# Side-chain swaps in a minibinder for a STAS domain

The target is a STAS domain-containing protein from Acetobacteraceae.

Target sequence: MSTTGSNPAAHCVRLHGRLTIATVQDSRNTLLEALRGSPAVELDCDGGTAFDIAFVQLLESARALAQRDGIGLSLRQPVPPPLAAILAEGGFRDWTSPVERSAA

Starting minibinder: SEIERIRREHFRRNPRLRRRFLAAGSGELYSEEDLKALAEIFFSLPEENPDAPQSEGFREWREFYEAIREVLRR

The two are predicted to dock like this:
């Protein structure tokens, strides 16, 4: 076969429901397991119905951890409108960029 | 209270930090209990690598939670 079909470059982690201070420890545990198990992780927040500062902070902390360990971490685009609004209004940059390449 | 004083000082000195809390809260008030929980979760992840690029404003955020953490320890 001369061409390979598309493969995900990253392990996709799907998050659902309220992604807020009330549930952030579950989200944290899910993210840590993924980061420990894969060289590249993509978060799919399409199932999220609510977001607050706890979730955004988790994203920032997880990115710092991923950068420390050489792990790719990105959000699947497009992010849900409520999360996108928070990221834009709060000036949280580099979450709505194209998916980061693991080898670059 | 000490937590409220810390929030007031850091929000005044760091307008970006304040904006982020307001944007993410959508008008919700974060209680002292919420701020303590947020700080605990923040430090439950490994600290960022000092040599890695940092997102804009993350250091201000970390300093805020370090101040809160110090109150929790005493």
């Amino acid at each position: 076969m001369s061409t390979t079909g598309s493969n995900p470059a990253a392990h996709c982690v799907r998050l659902h429901g309220r992604l807020t201070i009330a549930t952030v420890q579950d989200s944290r545990n899910t993210l840590l397991e993924a980061l420990r198990g894969s060289p590249a992780v993509e978060l799919d927040c399409d199932g999220g119905t609510a977001f607050d500062i706890a979730f955004v902070q988790l994203l920032e902390s997880a990115r710092a951890l991923a950068q420390r360990d050489g792990i790719g971490l990105s959000l699947r685009q497009p992010v849900p409108p409520p999360l996108a609004a928070i990221l834009a209004e709060g000036g949280f940059r580099d979450w709505t960029s194209p998916v980061e390449r693991s080898a670059a | 209270s000490e937590i409220e004083r810390i929030r007031r000082e850091h929000f005044r000195r760091n307008p970006r930090l304040r904006r982020r809390f307001l944007a993410a809260g959508s008008g919700e008030l974060y209680s002292e209990e919420d701020l303590k929980a947020l700080a605990e979760i923040f430090f439950s992840l490994p600290e960022e690598n000092p040599d890695a690029p940092q997102s804009e404003g993350f250091r201000e955020w970390r300093e805020f939670y370090e101040a809160i953490r110090e109150v929790l320890r005493r």

All structures here are computer models, and the effects on binding are predicted from their interfaces, not measured.

1. What does F42->Q do in the binder's third helix? The candidate ranks lower than the starting design. F42 only grazes the target's Q57 and S61, and with glutamine the complex cannot be modelled reliably. The ring may matter more for supporting the binder's own fold.

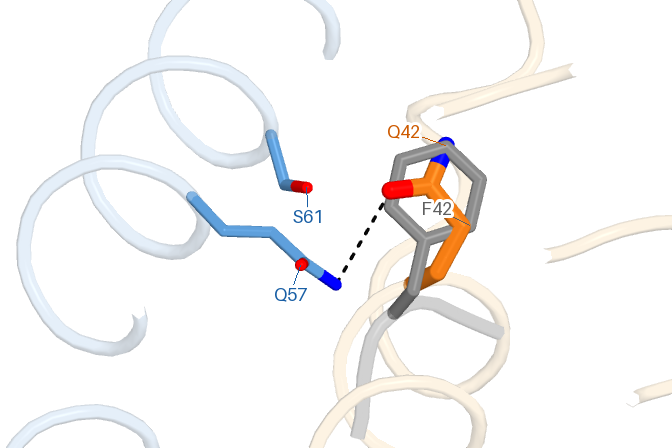
F42->Q near target Q57 and S61, with the old side chain gray, the new one orange and target residues blue. In every panel, a dashed line is a polar contact in that particular model; the text counts only contacts that most of the models share.

2. Can the same helix take L38->P? This ranks far lower. L38 nestles against the target's I21, I53 and A54, while the proline version has no dependable placement. Proline probably both shrinks that hydrophobic contact and disrupts the helix.

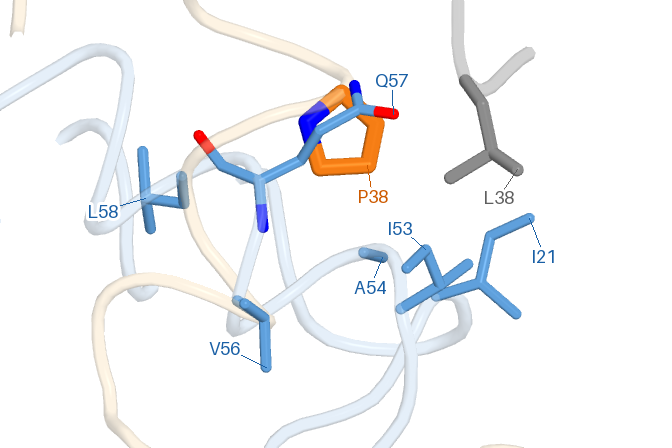
L38->P laid onto the earlier pose, with target I21, I53 and A54.

3. How does A23->R fare in the second helix? It ranks lower. The alanine rests against the target's E89. Arginine could in principle pair with that acid, but no convincing binding arrangement emerges, perhaps because space is short.

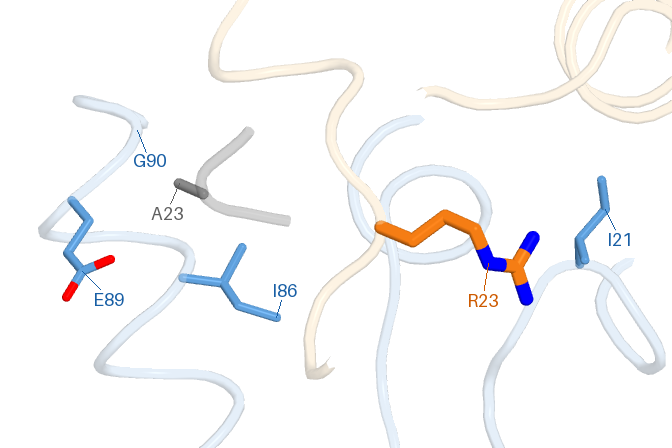
A23->R laid onto the earlier pose, with target I86, E89 and G90.

4. And A24->Q, next door? The ranking falls a long way. A24 lies against the target's I53, and glutamine leaves the binder's position uncertain. A longer side chain plausibly has nowhere to go.

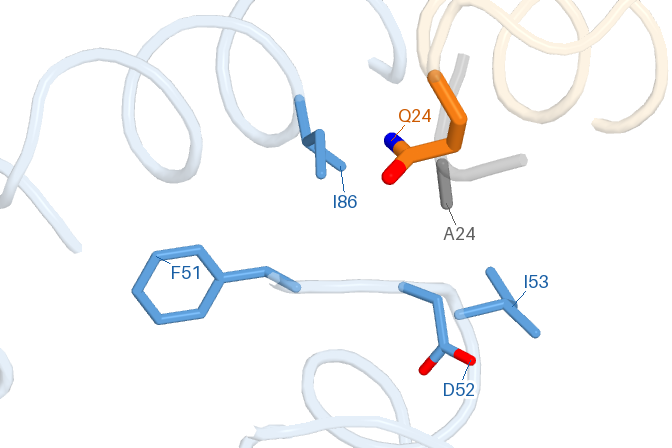
A24->Q laid onto the earlier pose, with target D52, I53 and I86.

5. What about S44->K, in the third helix? This candidate ranks far lower. Serine sits against the target's R28, hydrogen bonding through both backbone and side chain. The lysine model is too uncertain to read, though a positive charge beside arginine is a likely liability.

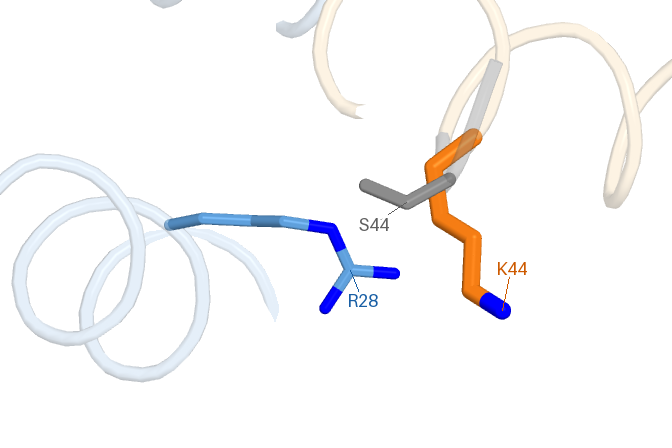
S44->K beside target R28.

6. Does A23->L suit the second helix? It ranks lower. Alanine's contact with the target's E89 gives way to an unresolved arrangement, as with arginine. Size, more than charge, looks like the shared problem.

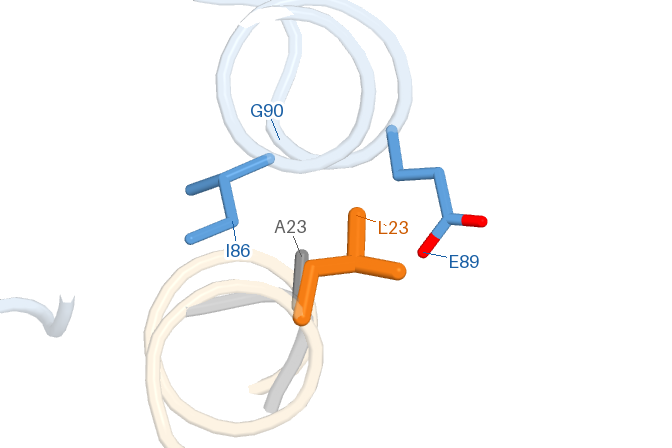
A23->L laid onto the earlier pose, with target I86, E89 and G90.

7. What comes of I41->F, in the third helix? It ranks far higher and becomes the working design. Isoleucine touches the target's V24, whereas phenylalanine also reaches I21, R28, A54 and L58. The broad ring appears to fill a mostly hydrophobic hollow. Nearby, the binder's P46 trades contact with target L65 for a backbone hydrogen bond to S61.

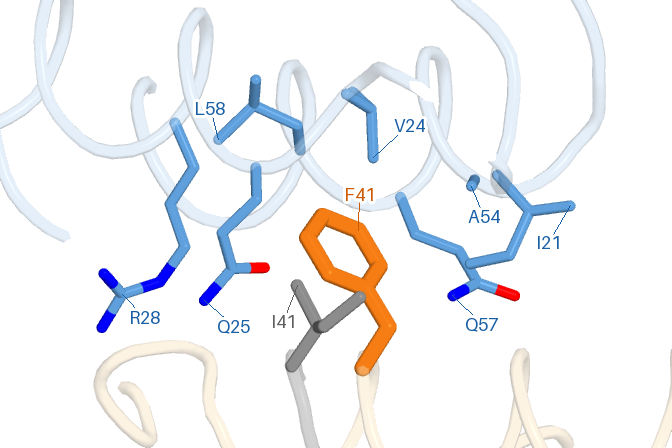
I41->F among target I21, V24, R28, A54 and L58.

8. How does W61->L play out in the fourth helix? Against the new working design, it ranks far lower. Tryptophan meets the target's I53, Q57 and F92, and leucine keeps I53 and F92. Elsewhere, the binder's R19 gains a salt bridge to target E89, while R20 loses its hydrogen bond to the G91 backbone. That reshuffling may contribute to the drop.

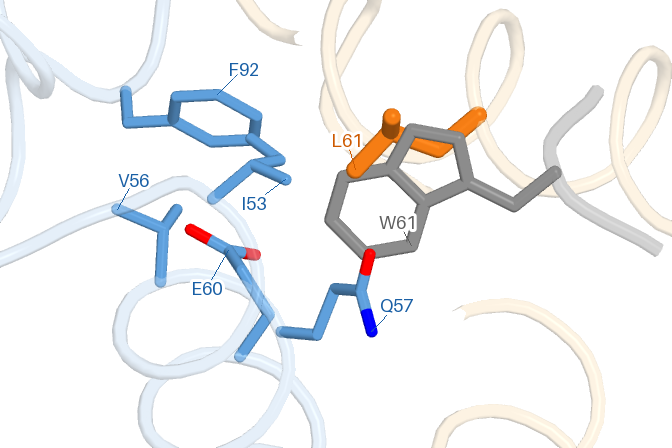
W61->L near target I53, Q57 and F92.

9. Is A23->I a match for its site? The candidate ranks lower. Isoleucine retains alanine's contact with the target's E89, but the binder's R19 no longer lies against E89 and G90. The added bulk seems to displace a useful neighbor.

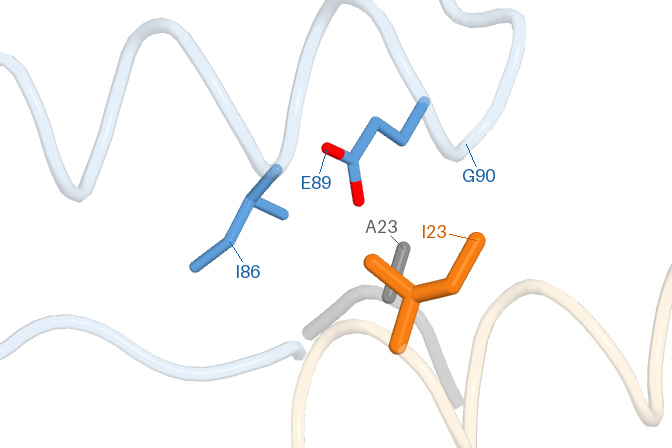
A23->I beside target I86, E89 and G90.

10. What does a hydroxyl do in F42->Y? It sends the candidate far lower. Either ring only brushes the target's Q57, yet the binder's R19 and R20 lose contacts along target E89 to G91. As with glutamine, added polarity may disturb the binder's internal packing.

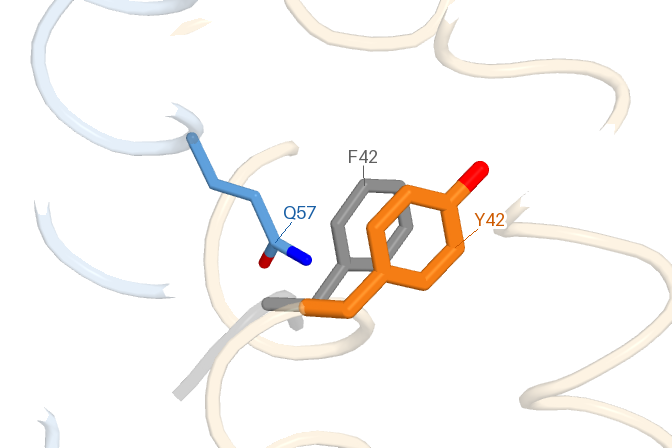
F42->Y near target Q57.

11. And removing a hydroxyl, with Y30->F in a binder loop? This one ranks lower. Both rings lean on the target's I53, and the binder's P46 loses its hydrogen bond to target S61. The local contacts offer no clear explanation.

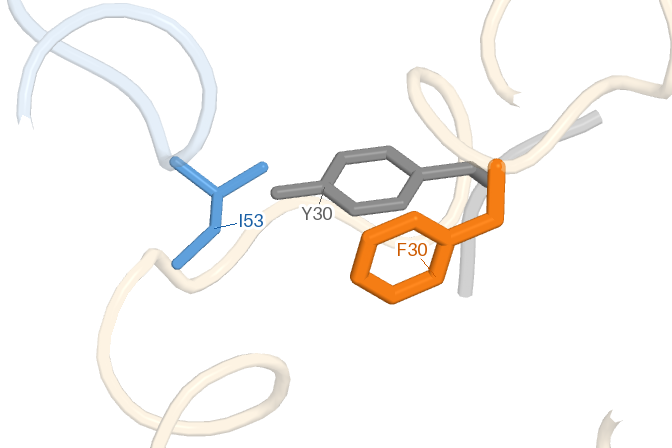
Y30->F against target I53.

12. Where does R19->H, in the second helix, land? It ranks far lower. Arginine lies along the target's E89 and G90, whereas histidine hydrogen bonds to the E89 backbone. The binder's R20 also loses its bond to target G91. Arginine's reach and charge probably suit this acidic edge better.

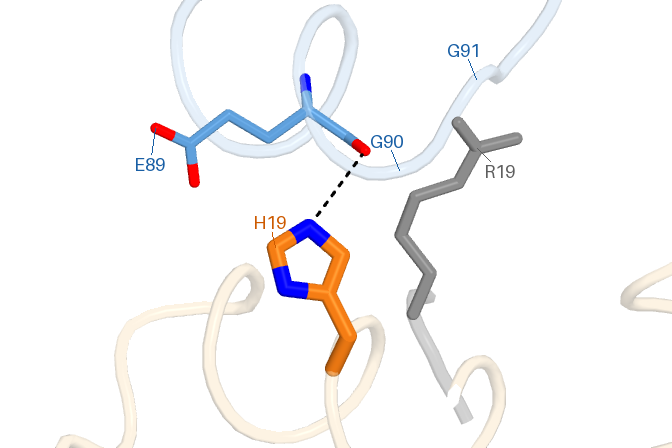
R19->H beside target E89, G90 and G91.

13. Does the loop swap S55->G matter? The ranking is essentially unchanged, and the working design keeps serine. S55 only skims the target's A64, and glycine makes no lasting contact, so this side chain seems to contribute little.

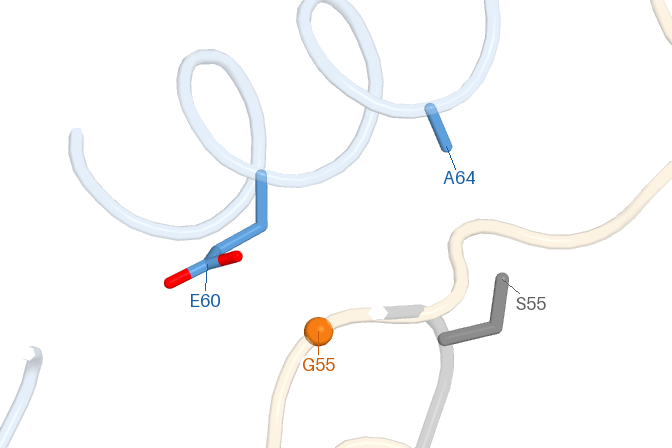
S55->G near target E60 and A64.

14. How is A24->V received? It ranks far lower. Valine keeps alanine's contacts with the target's D52 and I53 and adds I86, but the binder's R19 comes away from target E89 and G90. Together with the glutamine result, this suggests a gap sized for alanine.

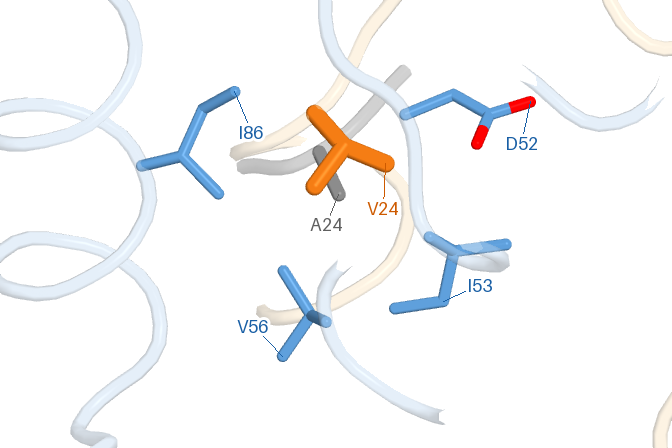
A24->V among target D52, I53 and I86.

15. What happens with W61->A? The candidate ranks higher and becomes the working design, now carrying I41->F/W61->A. Tryptophan's contacts with the target's I53, Q57 and F92 vanish, and alanine makes no steady ones. The binder may settle more easily without the ring, but leucine is also smaller and ranks far lower, so size alone cannot explain it.

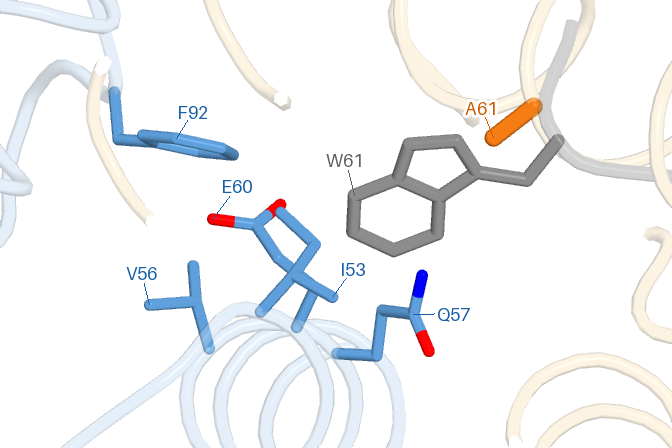
W61->A near target I53, Q57 and F92.

16. How does Y30->F do in this new setting? It ranks far lower. Here tyrosine touches the target's D52 and I53 and hydrogen bonds to the I53 backbone. Phenylalanine keeps the packing but cannot make the bond, which may be why the penalty is steeper than before.

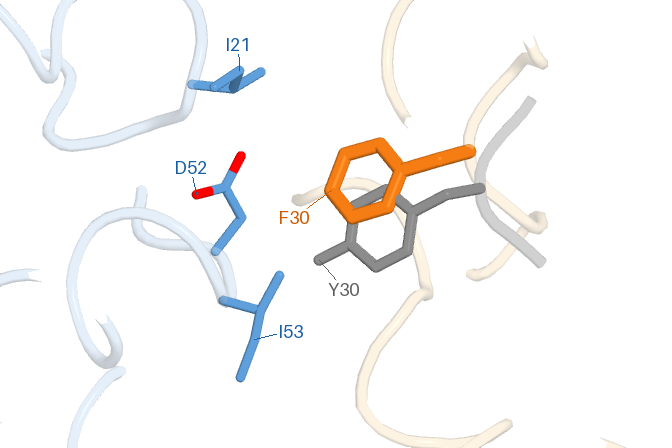
Y30->F near target I21, D52 and I53.

17. And A23->I alongside A61? The result is a far lower ranking. The binder shifts, and residue 23 leaves the target's E89 for glancing contact with R18, T20 and A50 to D52. The binder's A24 and Y30 lose their contact and hydrogen bond, respectively, with target I53. Again, there seems to be room only for a small side chain.

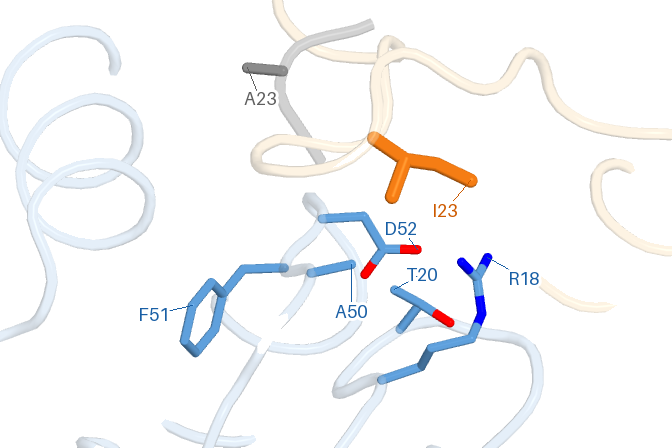
A23->I with the old binder laid onto the new pose, near target R18, T20, A50, F51 and D52.

18. What is the effect of A52->L, in a binder loop? It ranks far lower. Alanine has no consistent target contact, leucine just reaches the target's A64, and the binder's L45 loses touch with target R28. These small changes leave the size of the drop unexplained.

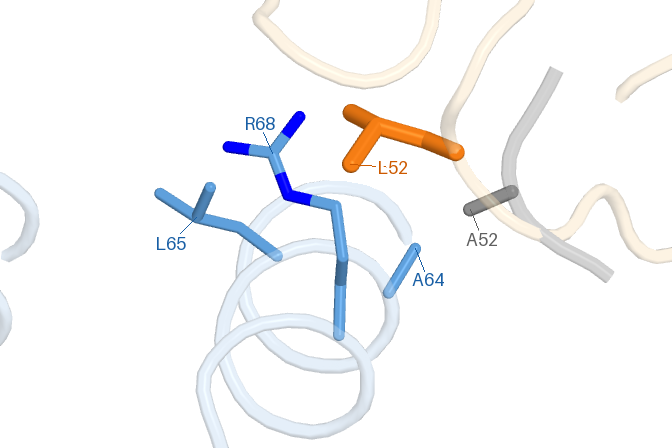
A52->L near target A64, L65 and R68.

19. What about its neighbor, D51->E? The candidate ranks about level and is not kept. Neither acid holds a contact with the target, consistent with a peripheral position, although the binder's S44 gains a hydrogen bond to target R28.

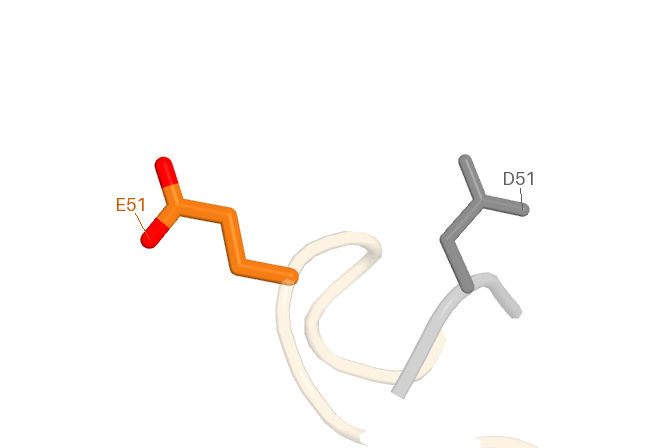
D51->E with the old binder laid onto the new pose and no target residue close enough to draw.

The best design overall is I41->F/W61->A, which ranks far higher than the start and has a confidently predicted interface.

Final minibinder: SEIERIRREHFRRNPRLRRRFLAAGSGELYSEEDLKALAEFFFSLPEENPDAPQSEGFREAREFYEAIREVLRR

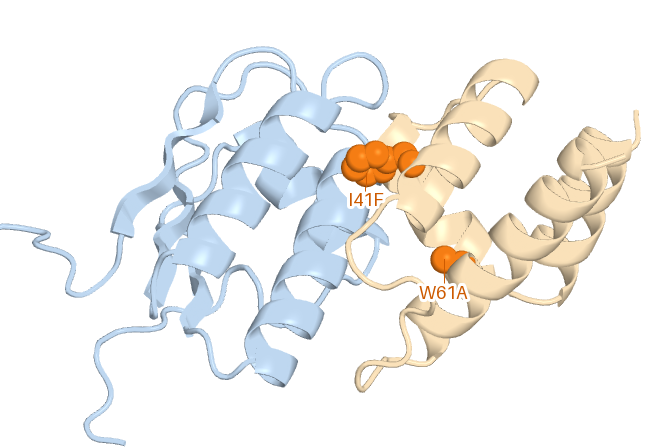
The final complex, with the target pale blue, the binder pale orange and the changed side chains as orange spheres.

So what does this target want? The predictions favor hydrophobic side chains on the surface around its I21, V24, I53, A54 and L58. An aromatic ring at binder position 41 gives the largest predicted gain, with L38 beside it. The binder's F21, A37, L45, P46 and Y65 extend the modelled interface, though no swap tests them.

Around that center, the models favor polar anchors: the binder's R19 and the untested R20 along the target's E89 to G91 backbone, tyrosine at 30 bonding to the I53 backbone, and serine at 44 beside R28. They prefer alanine at binder positions 23 and 24, where the fit looks tight. With F41 present, alanine also leads at 61, and phenylalanine is best retained at 42.

The predictions argue against bulk at binder positions 23 and 24, proline at 38, polar groups at 42, lysine at 44, histidine at 19, loss of the hydroxyl at 30, and leucine at 52 or 61.